# Side-chain chemistry of a minibinder against a SpoIIAA-like protein

The site considered here, on a SpoIIAA-like protein from Asticcacaulis, mixes nonpolar side chains with charges of both signs across helices and loops. Covering such a surface poses a chemical problem: shielding hydrocarbon from water is favorable, but burying a polar group is costly unless it receives a partner.

Target sequence: MSIRARLVFDVDDARRMITVKYFGDLDSKTIADTLAAQFQSLEQPWLYDSLFDMRRFEGVVVLDDLAQMARAWNQAARGRDAGRLTAIVSADPLTHARQKAYEAGLPLRIVRTFNELTEATQWLEAMRNATDPKLAS

Starting design, an 88-residue minibinder: MARKEKSFEEIERAHRRLYRKLRRKYRGNPEAEEILEKIRKARIGQMTSKDAIELQRLVKQLPGVSDEDFLEIGDILDDWILAKRRAQ

Predicted structure:
């Protein structure tokens, strides 16, 4: 039984955290277009740290699609997201091997890839406590 | 710069090159030989999205596969997806 392909986008304004969960065999271009549209719908998305939870993702992400999305993001953020955190959660070795490309696409952010969700949430909490204890939960 | 467009034939050649590299790396390993046979049988021009994901999963089952090997598989899959888009 296949998992229904979808992208779940959750914004926690109080914590300034955006969570994106990937499910199923999502099409790479659809991911990039959906993320771009969702970020454009937010007033100040550059103020948020982000968590990309790819644990249930069964598709393939094309680097060209990510690069196009990253360019759109950087144009919208205009450097205002400097120092914001991005965690990527995936057990997929290809995703880990591509970390350098993710960092290059979001050069002002701090980007890190994790095997387990708990590692990512612990890292986010630790980093947020060090810079702004009021945003940590 | 922008990624060069590749034909299915060029992608198939890259797949065969990767397969031969992996076969040499895992020579004499009975478990790897079964996985490698499934990788060899993949037909790039006839693959579905499920086949592409399965190919990636098969390579993950090989013991000690390097980041460089995964990046090479990633390039093949990206080229294949982009070639399919152009063909539609």

All structures and binding outcomes are computational predictions, and none has been measured. Each trial mutates the best design so far, called the reference, and is compared with it. At the start, the binder meets the target mainly through its helix 4, with further contacts from helix 3 and an N-terminal loop.

## Trial 1: F70S

F70S, in binder helix 4, is far inferior by the score. Phe70 rests against target Pro93, Leu94 and Ala97, whereas the serine variant has no reliably predicted binding mode. A small polar side chain probably leaves this nonpolar patch poorly covered.

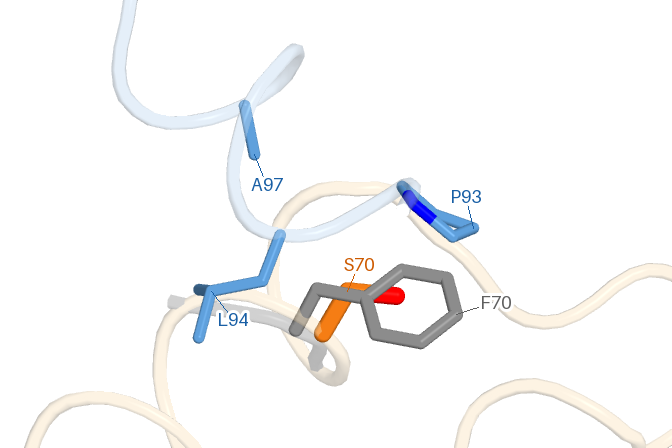
F70S is overlaid on the reference pose near target Pro93, Leu94 and Ala97, with the old side chain gray, the new one orange and target residues blue. The close-ups each come from a single predicted structure, whose polar contacts are dashed; some don't hold up in repeat predictions, and the text doesn't count them.

## Trial 2: G74V

One turn along the helix, G74V gives a markedly inferior score. The backbone of binder Gly74 hydrogen-bonds to target Arg98, and with valine the complex cannot be modelled with confidence. A branched side chain may obstruct the close approach that glycine allows.

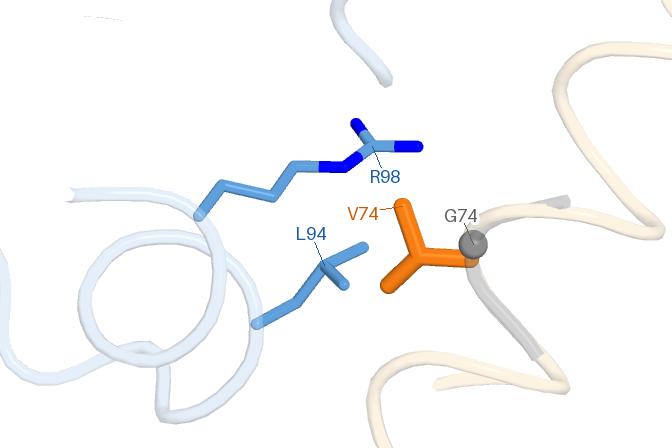
G74V is overlaid on the reference pose beside target Leu94 and Arg98.

## Trial 3: L71P+R85K

The helix 4 pair L71P+R85K is inferior by a wide margin. In the reference, Leu71 lies against target Ala97 and Arg98, while Arg85 contacts target Lys29 and forms a salt bridge with Asp65. The variant's placement is uncertain. Proline may distort the helix and lysine has less reach than arginine, but the trial does not separate these effects.

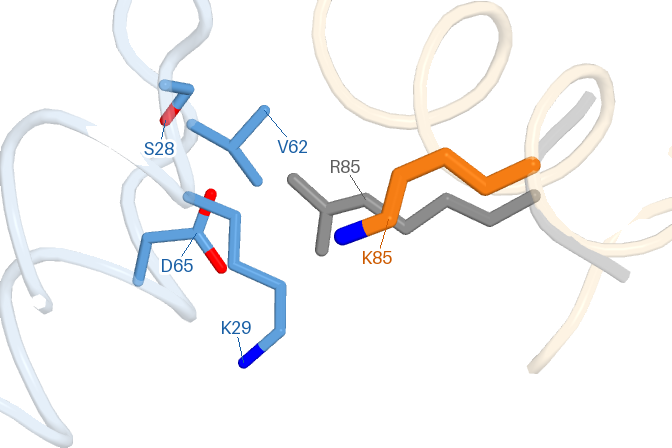
R85K is superimposed on the reference pose near target Ser28, Lys29, Val62 and Asp65.

## Trial 4: R85Y

By the score, R85Y is much inferior to the reference. Tyrosine removes the positive charge with which binder Arg85 pairs with target Asp65, and no dependable pose emerges. A neutral phenol is probably a poor substitute for a guanidinium group beside this carboxylate.

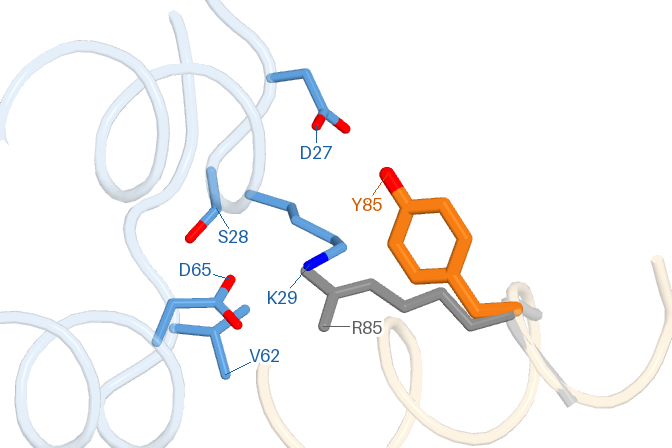
R85Y is laid onto the reference pose near target Ser28, Lys29, Val62 and Asp65.

## Trial 5: L71A

Shortening a side chain with L71A makes the design far inferior by the score. Binder Leu71 covers target Ala97 and Arg98; the alanine variant cannot be placed reliably. Because alanine suits helices well, lost packing is a likelier cause than a disrupted backbone.

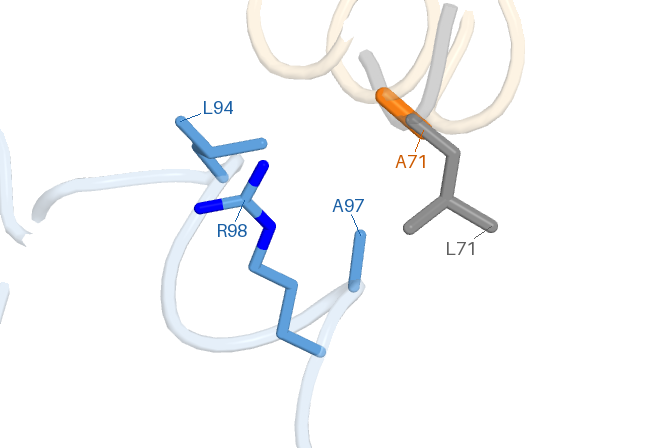
L71A is shown with target Leu94, Ala97 and Arg98.

## Trial 6: F70V

F70V is far superior by the score and becomes the reference. Where binder Phe70 spans target Pro93, Leu94 and Ala97, Val70 rests on Leu94 alone. Elsewhere, binder Ile53 gains packing against target Val60, and binder Lys60 forms a salt bridge with target Asp92. The hydrogen bonds from binder Gln56 to Asp92 and from the Gly74 backbone to target Arg98 are lost.

A smaller side chain that remains nonpolar, unlike serine, may let helix 3 settle more favorably against the target. A mutation can thus help even as its own footprint shrinks.

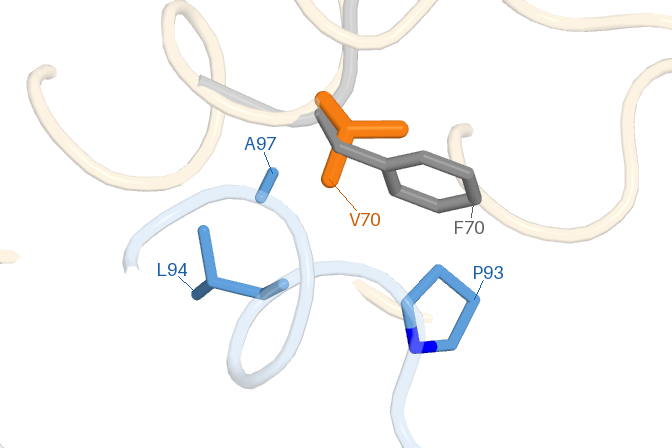
F70V is shown beside target Pro93, Leu94 and Ala97.

## Trial 7: R85W

Against the new reference, R85W scores as greatly inferior. Binder Arg85 still pairs with target Asp65 before the mutation, and afterwards the binding mode is unresolved. As with tyrosine, aromatic bulk seems unable to replace the charge.

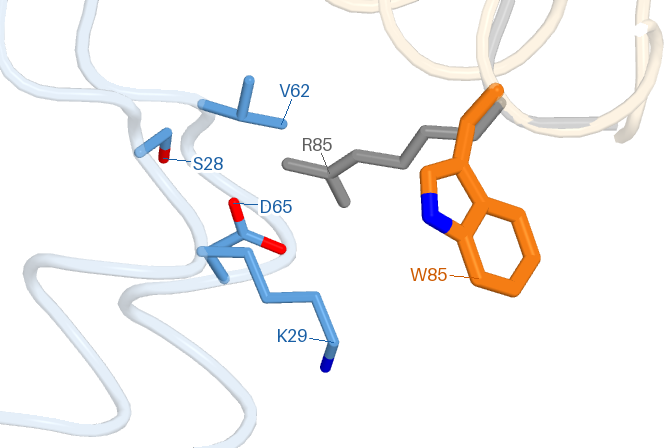
R85W is overlaid on the reference pose near target Ser28, Lys29, Val62 and Asp65.

## Trial 8: G74L+D78Y

Combining G74L+D78Y in mid-helix 4 yields a far inferior score. Binder Gly74 now only grazes target Leu94 and Arg98. Binder Asp78 is more engaged, resting on target Val62, hydrogen-bonding to the Leu63 backbone and forming a salt bridge with Arg98. The variant has no trustworthy pose. Crowding at position 74 and loss of the carboxylate at 78 are both plausible causes, and neither is isolated.

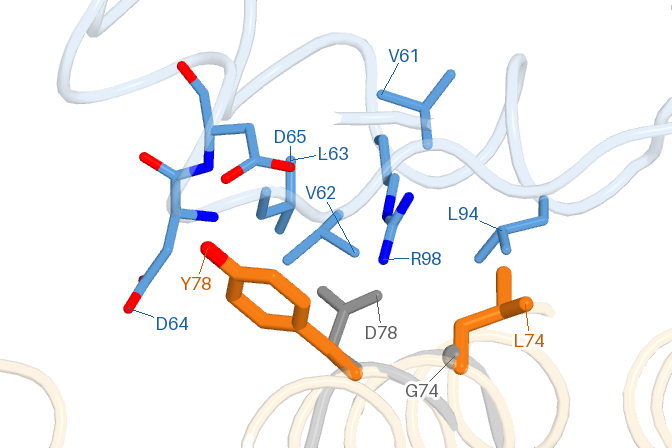
G74L+D78Y is laid onto the reference pose near target Val62, Leu63, Leu94 and Arg98.

## Trial 9: L82Y

With L82Y, the design is much inferior by the score. Leu82 on binder helix 4 contacts target Val62 and Asp64, while the tyrosine variant cannot be positioned with confidence. Its long, rigid side chain may not fit the space that leucine occupies.

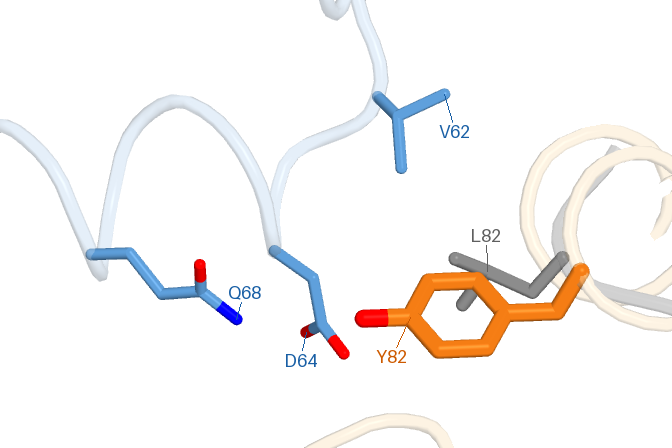
L82Y is superimposed on the reference pose beside target Val62, Asp64 and Gln68.

## Trial 10: D78E

D78E is inferior in score by a large margin. Glutamate keeps the charge with which binder Asp78 engages target Arg98 and the Leu63 backbone, yet the predicted complex becomes unreliable. The extra methylene probably moves the carboxylate away from where it can serve both partners. Hydrogen bonds depend on distance and angle, so matching charge need not suffice.

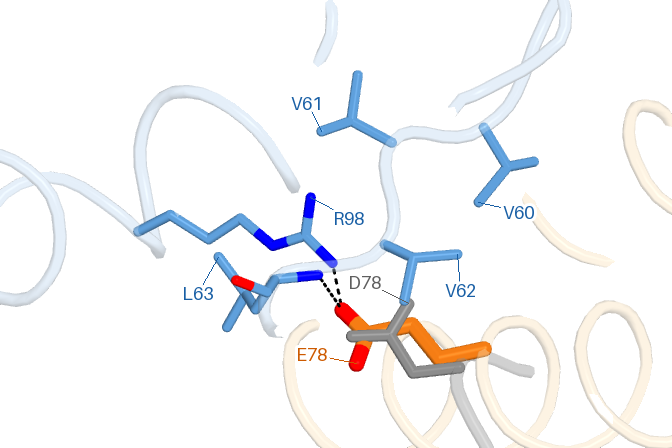
D78E is shown with target Val60, Val61, Val62, Leu63 and Arg98.

## Trial 11: L71Y+L82R

The score ranks L71Y+L82R as far inferior. Binder Leu71 contacts target Ala97 and Arg98, and binder Leu82 contacts target Val62 and Asp64; replacing both leaves the pose undetermined. Arginine could in principle pair with Asp64, but any such benefit is not evident, and the loss cannot be assigned to either mutation.

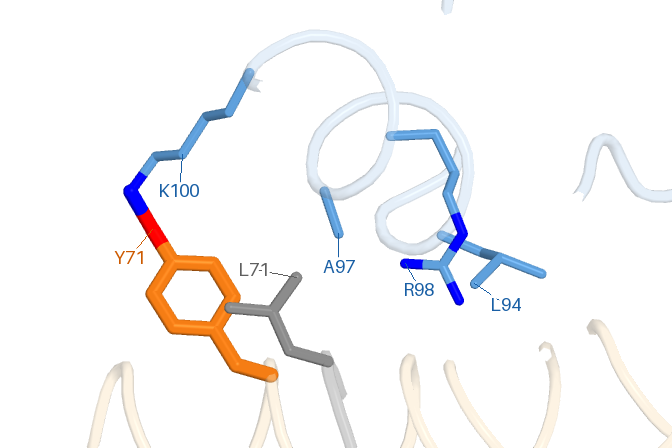
L71Y is shown near target Leu94, Ala97, Arg98 and Lys100.

## Trial 12: L71F

L71F produces a markedly inferior score. Phenylalanine is nonpolar like the leucine that lies on target Ala97 and Arg98, but it gives no convincing binding mode. Together with L71A, this suggests that binder position 71 is sensitive to size and shape.

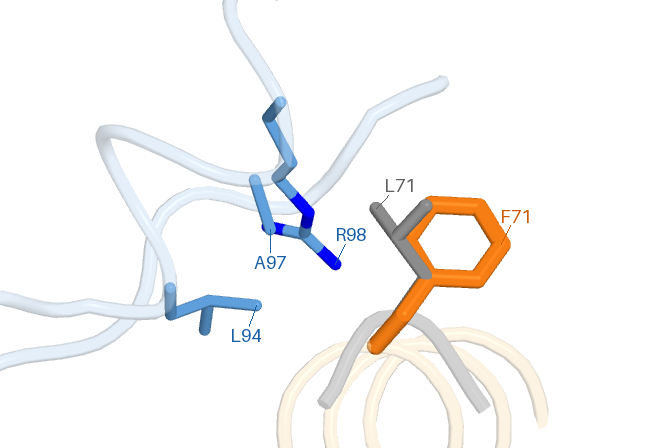
L71F is shown beside target Leu94, Ala97 and Arg98.

## Trial 13: L71E

Introducing a charge with L71E is far inferior by the score. Binder Glu71 keeps leucine's contact with target Ala97 but loses its packing against Arg98. That target arginine instead gains a hydrogen bond with the binder's Gly74 backbone and a salt bridge with binder Asp75. These polar contacts apparently do not repay the lost packing and the cost of partly shielding a carboxylate from water.

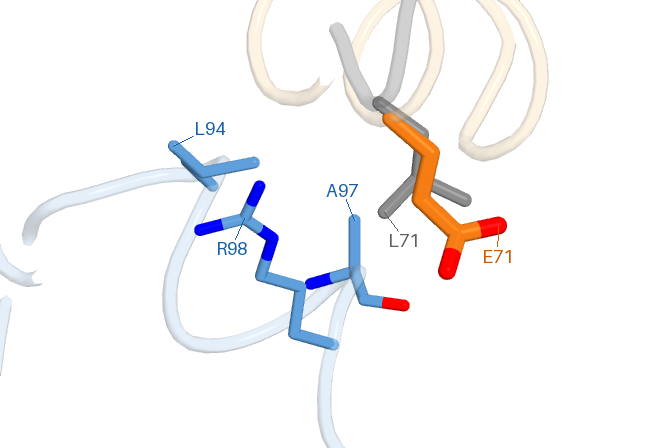
L71E is shown with target Leu94, Ala97 and Arg98.

## Trial 14: S49Y+Q56T

In binder helix 3, S49Y+Q56T is superior by the score, and both mutations are carried forward. Ser49 has no persistent target contact, whereas Tyr49 hydrogen-bonds to the backbone of target Val60. Gln56 only brushes target Asp92 and Leu94, and Thr56 makes no lasting contact. The binder's Gly74 backbone also regains its hydrogen bond to target Arg98. Tyrosine's longer reach is a plausible explanation, although neither mutation is tested alone.

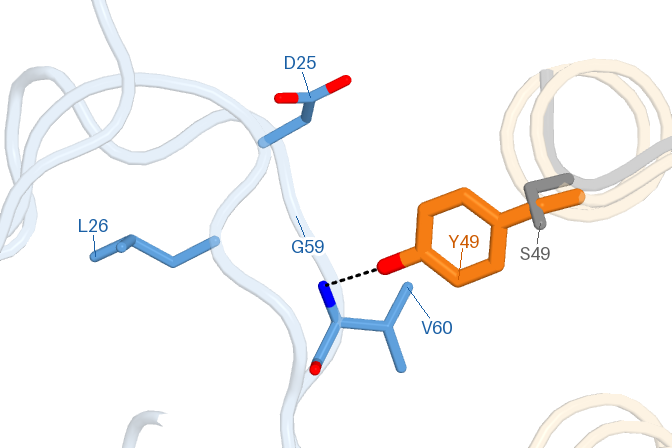
S49Y is shown near target Asp25, Leu26, Gly59 and Val60.

## Trial 15: I53Y

I53Y, also in helix 3, is comparable by the score and is not retained. In the current reference, Ile53 only skims target Glu58, Gly59 and Val60. Tyr53 packs against Val60, but binder Tyr49 loses its hydrogen bond to that residue's backbone, and binder Val70 loses a contact with target Pro93. The gain and losses appear to cancel.

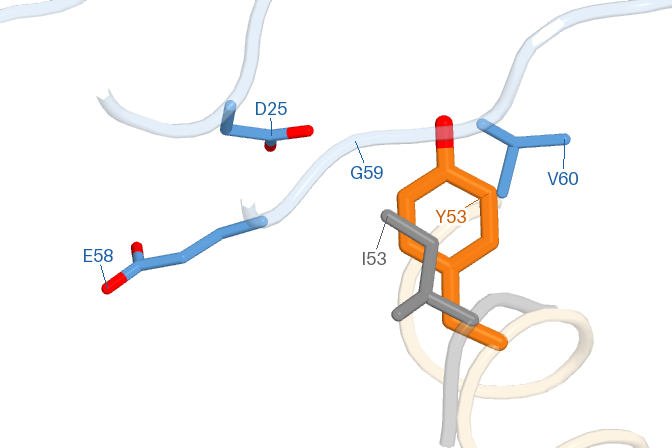
I53Y is shown beside target Asp25, Glu58, Gly59 and Val60.

## Trial 16: V70L

V70L gives a superior score and becomes the reference. Binder Val70 contacts target Pro93 and Leu94 in this background, while Leu70 contacts Pro93 and Ala97. Binder Tyr49 also switches its hydrogen bond from the target's Val60 backbone to Asp25. Leucine may offer useful reach without phenylalanine's bulk, and it generally suits a helix better than valine does. The exchange of contacts alone does not explain the gain.

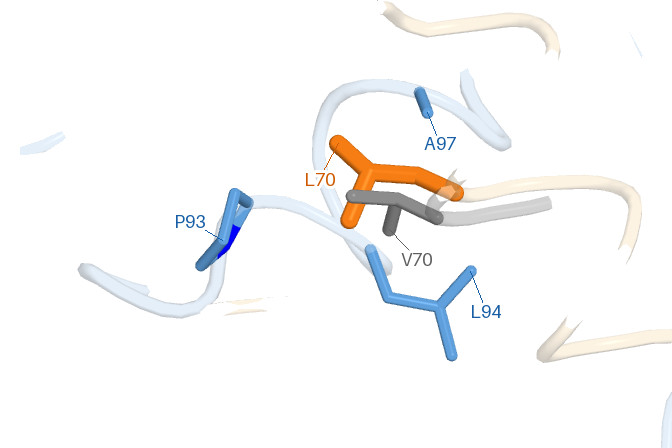
V70L is shown with target Pro93, Leu94 and Ala97.

## The resulting design

The best design carries S49Y+Q56T+F70L relative to the start. It is far superior to the start by the score, and its interface is predicted with confidence.

Final sequence: MARKEKSFEEIERAHRRLYRKLRRKYRGNPEAEEILEKIRKARIGQMTYKDAIELTRLVKQLPGVSDEDLLEIGDILDDWILAKRRAQ

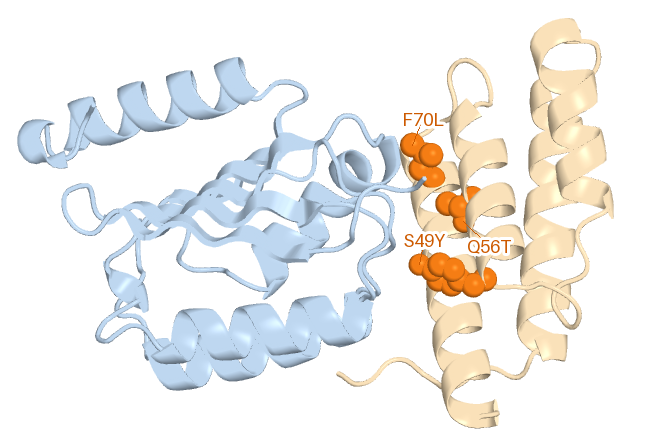
The final complex is shown with the target pale blue, the binder pale orange and the side chains of S49Y+Q56T+F70L as orange spheres.

## What the predictions favor

Binder helix 4 carries most of the modelled interface. The predictions favor aliphatic side chains facing the target surface from Pro93 to Arg98: leucine ahead of valine at position 70, and leucine at 71. Binder Leu77, Ile81 and Leu82 cover target Val60 and Val62, although positions 77 and 81 are untested.

Among these nonpolar contacts, the favored binder keeps Gly74 near target Arg98, Asp78 between target Arg98 and the Leu63 backbone, and Arg85 opposite target Asp65. On helix 3, Lys60 pairs with target Asp92, and position 53 accepts isoleucine or tyrosine against target Val60. Binder Tyr49, assessed only alongside Thr56, extends a hydrogen bond to target Asp25.

In the binder, the predictions disfavor serine or phenylalanine at 70; small, aromatic or acidic replacements at 71; added bulk at 74; a longer acid at 78; tyrosine at 82; and aromatic rings in place of the charge at 85. Overall, they favor closely fitted aliphatic packing, with charged side chains of the length needed to meet their partners.